# Designing a nanobody against a Coat F domain protein

The starting design is a 113-residue nanobody (VHH) that rests its CDR loops against a largely helical site on a Coat F domain-containing protein from Caldanaerobius.

Target sequence: MTERELLVLQDQLSNEELLIKKFRSYANESSDPEIKDECNRIAQKHMNHFNMLMRHINSAAAQGQYGQGYMPQRMY

Starting nanobody: QVQLQESGGGLVQPGGSLRLSCAASGTISSIYLLGWYRQAPGKERELVASIAKLGISLYAESVEGRFTISRDNVKNTLYLQMNSLKPEDTAMYYCRDIFRGSWGQGTQVTVSS

Predicted starting complex, target first:
């Protein structure tokens, strides 16, 4: 994974984080239960996207794809 | 270039608590995604918790409800509050700038009678 691809993933993750925070704030400020429920549903959709991106990032990080070379695991 | 240094490890009894700290040499607010990892003897390093810049946090299933990750941009420090510690939590704990890949030296947590 290239350094440019990492910056794109970070940008996508930060956009999802912002949307989660915004829709949770909208839900907390609303007194209408239907609007509150819809805003929480939208926030959860973005939380699911955030989780999906994080699984990809964590998988790549565990394989040493970010700035650290990984030594072969077996020498038989 | 941010360097990371862990502290706060130690020996505790089962059910005890510890608070780990990770001090940054640069500005921690410039780091988007921070995480705590641990490595038990004979196991691979695993992500325990992560926190993004606006505070969205994720936890490994094995620690959810017991551990809390937080970041303090004023004190320039990442924290891991560990409650209800179990022998299975015994490991070397590391903080990481997840996107840049830099690691700290680690702090040992040992949970034993």
């Amino acid at each position: 994974m290239t350094e440019r691809e990492l910056l794109v993933l970070q940008d996508q993750l930060s956009n999802e984080e912002l949307l989660i925070k915004k829709f949770r704030s909208y839900a907390n400020e609303s007194s209408d239960p239907e609007i509150k429920d819809e805003c929480n549903r939208i926030a959860q959709k973005h939380m699911n996207h955030f989780n999906m991106l994080m699984r990809h990032i964590n998988s790549a990080a565990a394989q040493g794809q970010y700035g650290q070379g990984y030594m072969p695991q077996r020498m038989y | 270039q941010v360097q990371l240094q862990e502290s706060g490890g130690g020996l505790v009894q089962p059910g005890g608590s510890l608070r780990l700290s990770c001090a940054a040499s640069g500005t921690i607010s410039s780091i988007y995604l921070l995480g705590w990892y641990r490595q038990a003897p004979g196991k691979e390093r695993e992500l325990v918790a992560s926190i993004a810049k606006l505070g969205i946090s994720l936890y490994a299933e094995s620690v959810e409800g017991r551990f809390t990750i937080s970041r303090d941009n004023v004190k320039n420090t990442l924290y891991l509050q560990m409650n209800s510690l179990k022998p299975e939590d015994t490991a070397m704990y590391y903080c990481r700038d997840i996107f840049r890949g830099s690691w700290g030296q680690g702090t040992q947590v040992t949970v034993s009678s």

Numbering is sequential along each chain, with no antibody scheme. All structures and outcomes here are model predictions, plausible but untested by experiment.

In CDR1, Tyr32 lies along target Gln10, Leu13 and Ser14, and Leu33 touches target Leu13 and Met54. The CDR2 backbone from Leu54 to Ile56 hydrogen-bonds to target Glu17, while Ala52, Ile56 and Leu58 gather around target Phe50. In CDR3, Phe99 covers target Leu9, Gln10, Leu13 and Ile57.

## 1. Ile98Gln + Phe99Tyr

With Ile98Gln + Phe99Tyr, predicted affinity decreases. Gln98 remains peripheral. Tyr99 reaches target Leu6 but leaves Leu9 and Leu13, and the binder's Leu33 also loses target Leu13. Uncovering this hydrophobic patch may outweigh a new salt bridge from binder Arg100 to target Glu3.

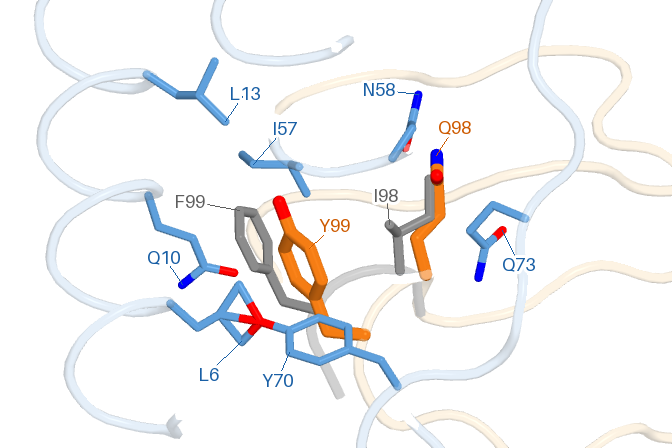
Phe99Tyr and Ile98Gln near target Leu6, Gln10, Leu13 and Ile57, with old side chains gray, new ones orange and target residues blue. The close-ups each come from a single predicted structure, whose polar contacts are dashed; the text follows the consensus of the predictions, so the two can differ.

## 2. Lys53Ser + Ile56Leu + Ile98Lys

Lys53Ser + Ile56Leu + Ile98Lys is predicted to diminish binding. Ser53 stays marginal, and Lys98 hydrogen-bonds to target Asn58. As the nanobody shifts, Leu56 trades target Ile20, Lys21 and Met47 for Met75, while binder Ala52 and Leu58 leave target Phe50. New contacts with the target's tail apparently do not compensate.

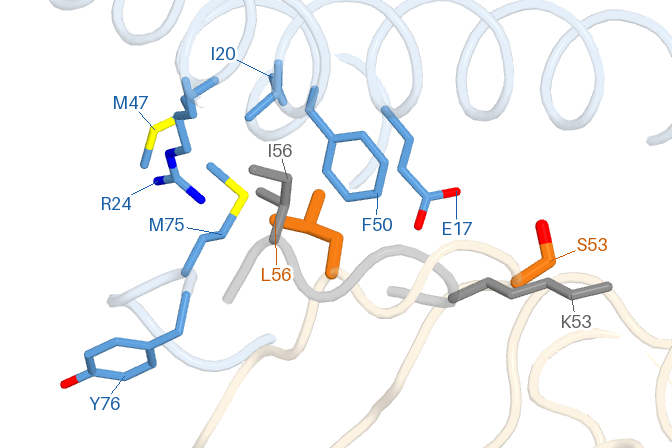
Ile56Leu and Lys53Ser with target Glu17, Ile20, Met47, Phe50 and Met75.

## 3. Ser50Glu + Arg96Pro

Ser50Glu + Arg96Pro lowers predicted affinity. Glu50 gains contact with target Met54 and a hydrogen bond to Asn58, while Pro96 loses the arginine's faint contacts. Binder Leu33 and Phe99 both come away from target Leu13, perhaps because proline constrains the base of CDR3.

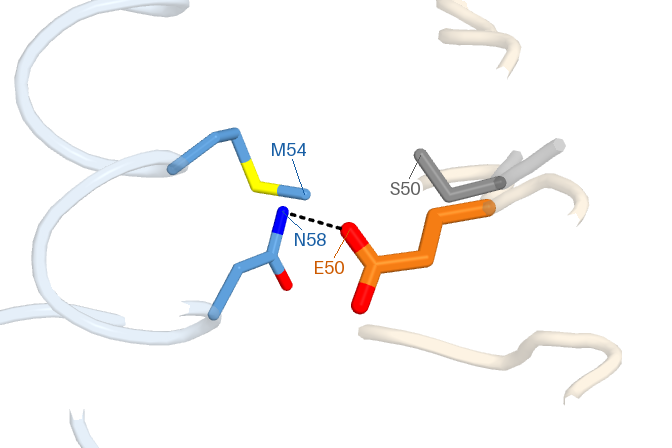
Ser50Glu beside target Met54 and Asn58.

## 4. Leu54Arg + Ile56Leu + Phe99Leu

Leu54Arg + Ile56Leu + Phe99Leu is predicted to boost binding and becomes the best design so far. Arg54 keeps the leucine's contacts, and its long, charged side chain adds hydrogen bonds to target Ser14 and a salt bridge to Glu17. Leu56 retains target Met47 and Phe50, and Leu99 exchanges target Leu9 for Leu6 while holding Leu13. In the shifted pose, binder Arg100 pairs with target Glu3. The added polar contacts may explain the gain, though no mutation is tested alone.

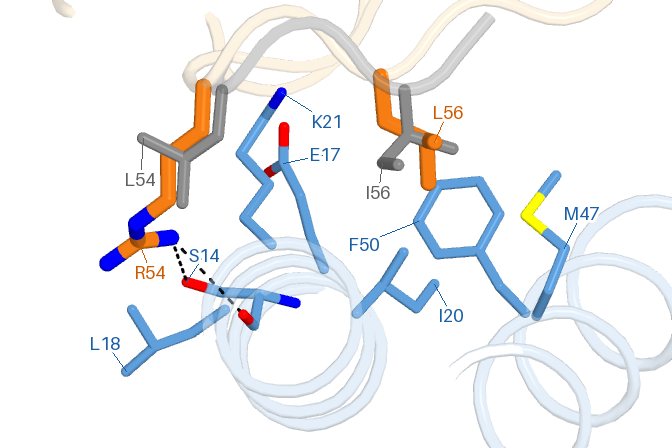
Leu54Arg and Ile56Leu with target Ser14, Glu17, Lys21, Met47 and Phe50.

## 5. Ile98Leu + Leu99Phe

Predicted affinity falls with Ile98Leu + Leu99Phe, so the round 4 design stays. Leu98 only grazes the target. Phe99 adds target Leu9, but binder Tyr32 loses its bond to the target's Ser14 backbone and binder Arg100 leaves target Leu6. The larger ring may unsettle neighboring contacts.

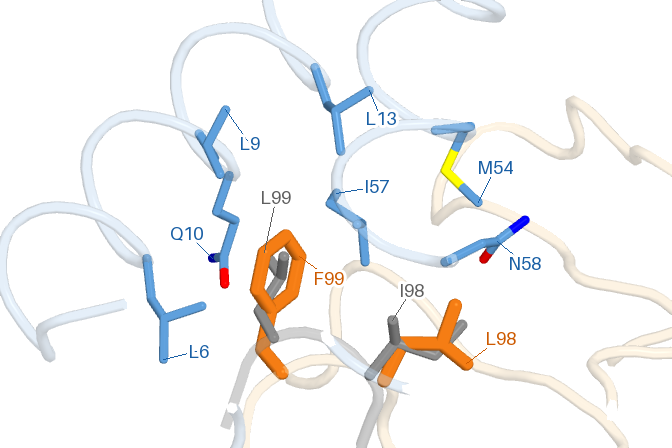
Leu99Phe and Ile98Leu among target Leu6, Leu9, Leu13, Met54 and Ile57.

## 6. Leu56His + Arg100Leu

Leu56His + Arg100Leu sharply decreases predicted affinity. His56 keeps the same neighbors, but brings a polar ring to nonpolar target Met47 and Phe50. Leu100 cannot form the salt bridge to target Glu3, and binder Leu99 slips off target Leu6 and Leu13, suggesting that CDR3 has lost an anchor.

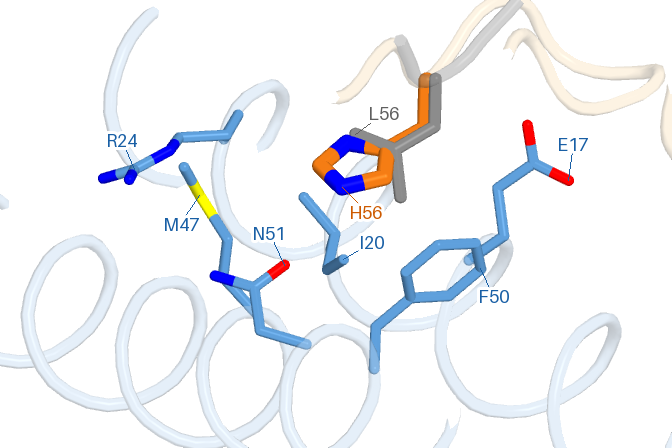
Leu56His with target Glu17, Ile20, Met47 and Phe50.

## 7. Tyr32Gln + Leu56Val + Leu99Ile

For Tyr32Gln + Leu56Val + Leu99Ile, predicted affinity falls. Gln32 still bonds to target Glu17, but not to the backbone of Leu13 or Ser14. The shorter Val56 gains target Ile20 and Lys21 but loses Phe50, and Ile99 loses target Leu13 and Ile57. Branching close to the backbone may suit these hydrophobic sites less well than leucine's shape.

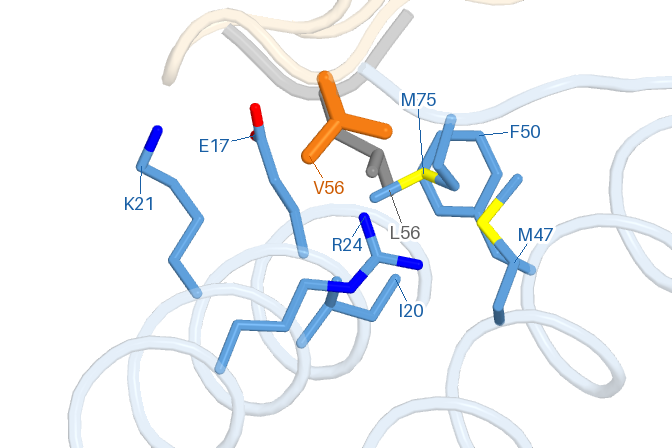
Leu56Val with target Glu17, Ile20, Lys21, Met47 and Phe50.

## 8. Arg54Asp + Ile98Met

Arg54Asp + Ile98Met is predicted to diminish binding. Asp54 keeps its backbone hydrogen bonds, but loses target Ser14 and Leu18 and puts a negative charge beside Glu17. Repulsion probably outweighs Met98's new contact with target Met54.

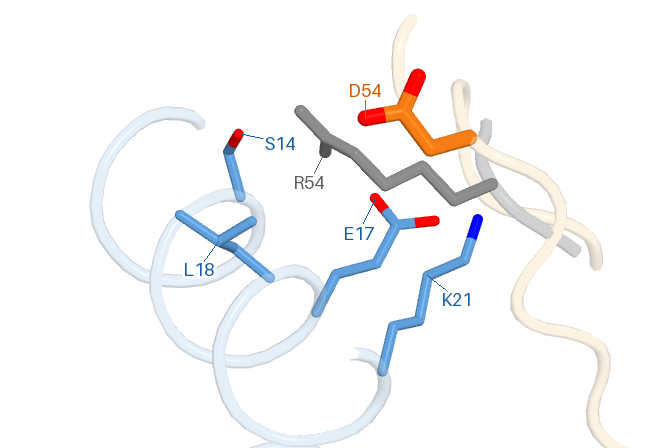
Arg54Asp beside target Ser14, Glu17, Leu18 and Lys21.

## 9. Leu33Trp + Leu99Ile

With Leu33Trp + Leu99Ile, predicted affinity falls steeply. The model cannot place this variant reliably, so its contacts are unknown. Tryptophan may be too bulky where Leu33 meets target Met54, although Ile99 could also contribute.

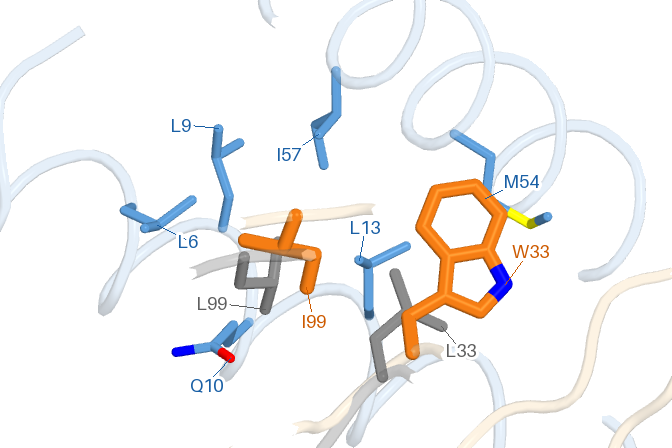
Leu99Ile and Leu33Trp with target Leu6, Gln10, Leu13, Met54 and Ile57.

## 10. Ala52Val + Leu56Trp

Ala52Val + Leu56Trp causes a large decrease in predicted affinity and leaves the binding mode uncertain. Both mutations add bulk near target Glu17 and Phe50, where crowding could keep the CDR2 backbone from its hydrogen bonds.

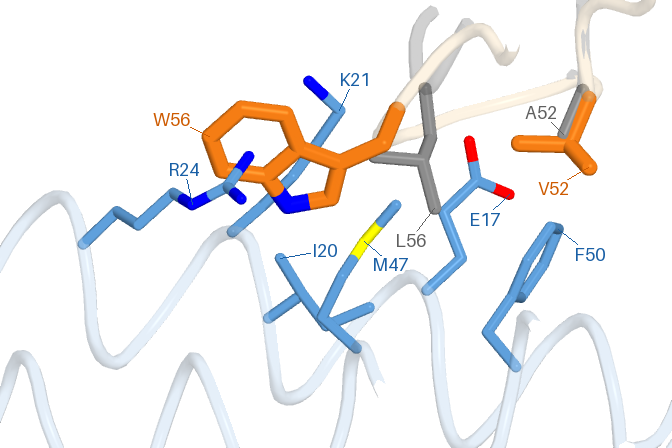
Leu56Trp and Ala52Val laid onto the earlier design's pose, near target Glu17, Met47 and Phe50.

## 11. Leu33Arg + Arg96Tyr

Leu33Arg + Arg96Tyr is predicted to diminish binding greatly. No dependable arrangement emerges. Arg96 was only at the rim, so a charge replacing Leu33 against target Met54 is a plausible cause, though not an isolated one.

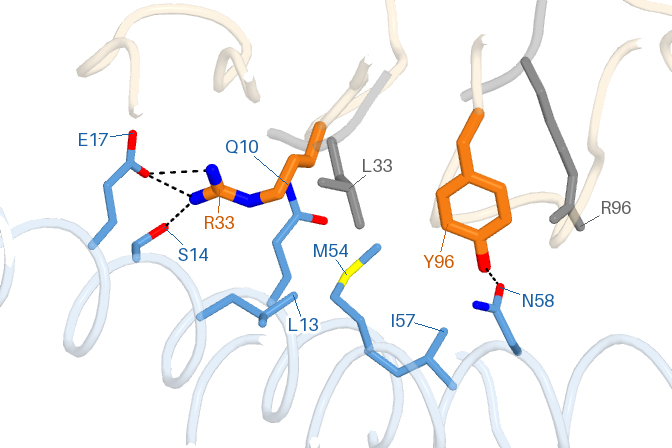
Leu33Arg and Arg96Tyr with target Leu13, Glu17, Met54 and Ile57.

## 12. Ser57Glu + Leu58Ile

With Ser57Glu + Leu58Ile, predicted affinity rises, and this variant replaces round 4 as the best design so far. Glu57 brushes target Met47, while Ile58 holds target Met47 and Phe50 but releases Met54. The pose adjusts: binder Tyr37 gains a hydrogen bond to target Asn58, and binder Arg54 loses its salt bridge. These contacts do not clearly explain the gain.

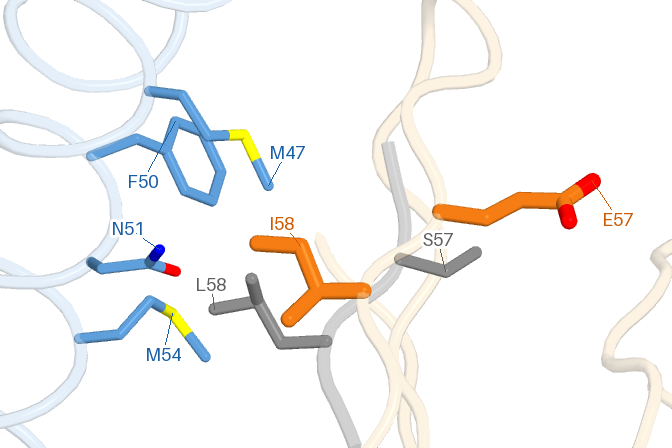
Leu58Ile and Ser57Glu with target Met47, Phe50, Asn51 and Met54.

## 13. Tyr32Gln + Leu56Val + Arg100Lys

Tyr32Gln + Leu56Val + Arg100Lys strongly decreases predicted affinity. Gln32 gives up target Gln10 and the tyrosine's bonds to the target backbone, and Val56 again loses target Phe50. Lys100, although still positive, no longer pairs with target Glu3. Losses in all three loops probably add up.

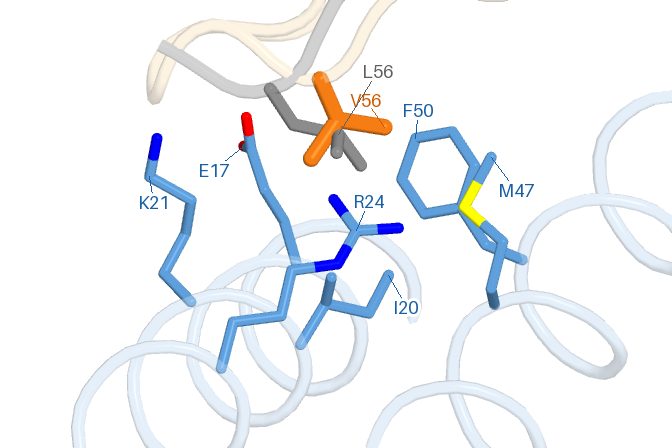
Leu56Val near target Glu17, Ile20, Lys21, Met47 and Phe50.

## 14. Lys53Ser + Ile98Arg

Lys53Ser + Ile98Arg increases predicted affinity and is carried forward as the best design so far. Ser53, like the lysine, hardly meets the target, whereas Arg98 lies against target Met54. With a shift in pose, binder Leu99 also reaches target Met54, binder Leu33 meets target Phe50, and binder Arg100 hydrogen-bonds to target Gln10. This fuller coverage may more than repay the lost bond from binder Tyr37 to target Asn58.

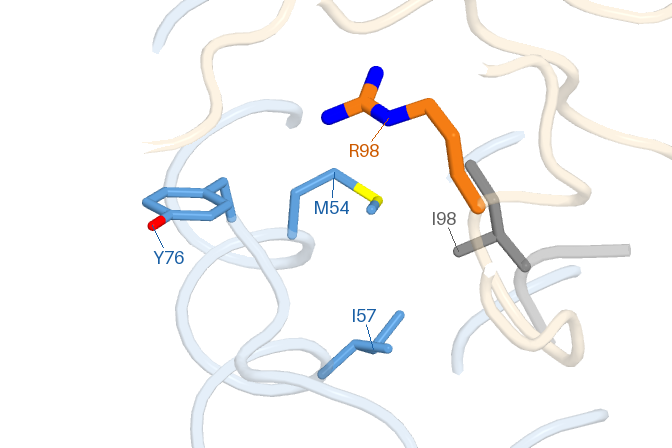
Ile98Arg with target Met54, Ile57 and Tyr76.

## 15. Tyr32Lys + Leu56Ile

Predicted affinity falls a long way with Tyr32Lys + Leu56Ile, and the model finds no convincing placement. The starting design accommodated Ile56, so suspicion leans toward losing the Tyr32 ring and its hydrogen bonds along target Leu13, Ser14 and Glu17.

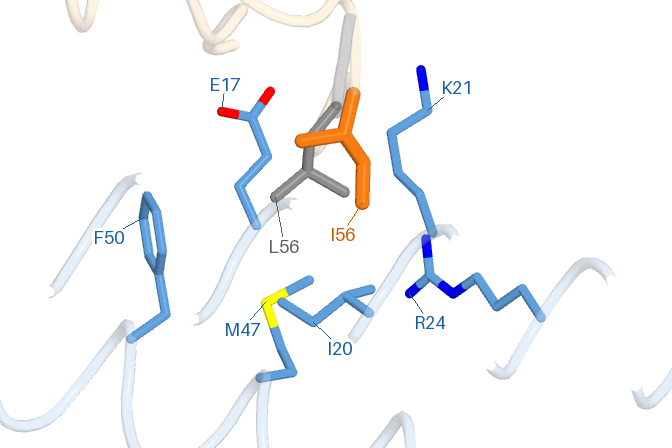
Leu56Ile laid onto the earlier design's pose, near target Glu17, Ile20, Met47 and Phe50.

## 16. Leu99Phe + Arg100Lys

Leu99Phe + Arg100Lys is predicted to diminish binding substantially. Phe99 keeps the leucine's contacts and adds target Leu6. Lys100 retains the salt bridge to target Glu3 but loses Leu6 and Gln10. Arginine's broad, hydrogen-bonding tip may therefore matter beyond its charge, although the ring could share the cost.

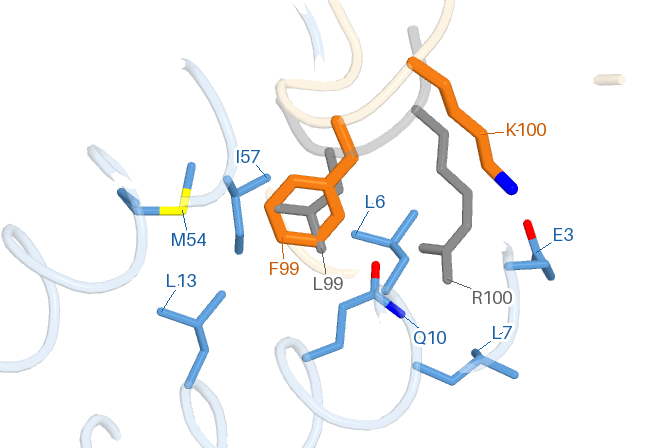
Leu99Phe and Arg100Lys with target Glu3, Leu6, Gln10, Leu13 and Ile57.

## 17. Tyr32Lys + Arg54Ser

Tyr32Lys + Arg54Ser brings a steep fall in predicted affinity, with no trustworthy pose to inspect. Both replaced residues lay against target Glu17 and hydrogen-bonded to Ser14, so removing them together probably undermines the hold on this helix.

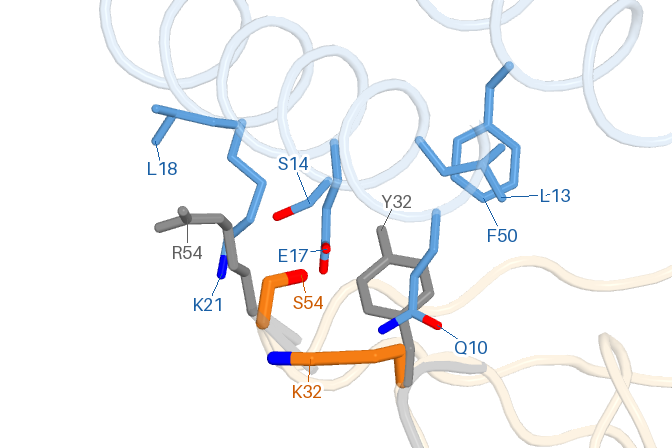
Tyr32Lys and Arg54Ser laid onto the earlier design's pose, near target Leu13, Ser14, Glu17 and Leu18.

## The final design

The round 14 design is the best overall, with a confidently modelled interface and far higher predicted affinity than the start. It carries Lys53Ser + Leu54Arg + Ile56Leu + Ser57Glu + Leu58Ile + Ile98Arg + Phe99Leu.

Final nanobody: QVQLQESGGGLVQPGGSLRLSCAASGTISSIYLLGWYRQAPGKERELVASIASRGLEIYAESVEGRFTISRDNVKNTLYLQMNSLKPEDTAMYYCRDRLRGSWGQGTQVTVSS

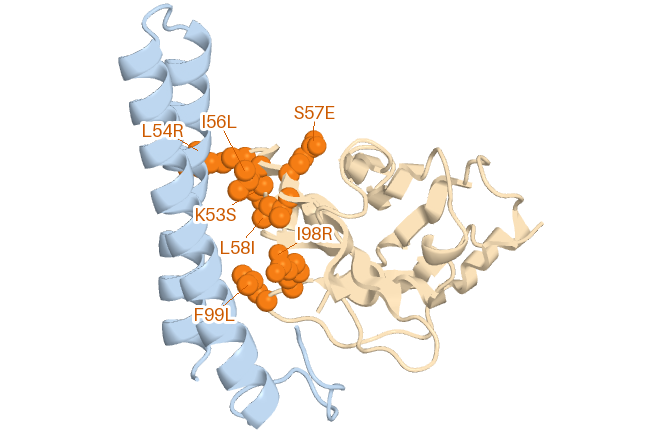
The final complex, with the target pale blue, the binder pale orange and side chains that differ from the start as orange spheres.

## What this target wants from a binder

Around target Ser14 and Glu17, the predictions favor hydrogen bonds from the binder's Tyr32, Arg54 and CDR2 backbone. Against target Leu13, Met47, Phe50, Met54 and Ile57, they favor medium-sized aliphatic side chains: binder Leu33, Leu56, Ile58 and Leu99. At the edges, they favor binder Arg98 over target Met54, and binder Arg100 spanning target Glu3, Leu6 and Gln10.

The predictions argue against replacing binder Tyr32 or Arg100, placing an acid at binder position 54, adding bulk or charge at 33, enlarging 52, or using rings at 56 and 99. Since mutations always come in combination, these preferences are inferences from patterns across rounds.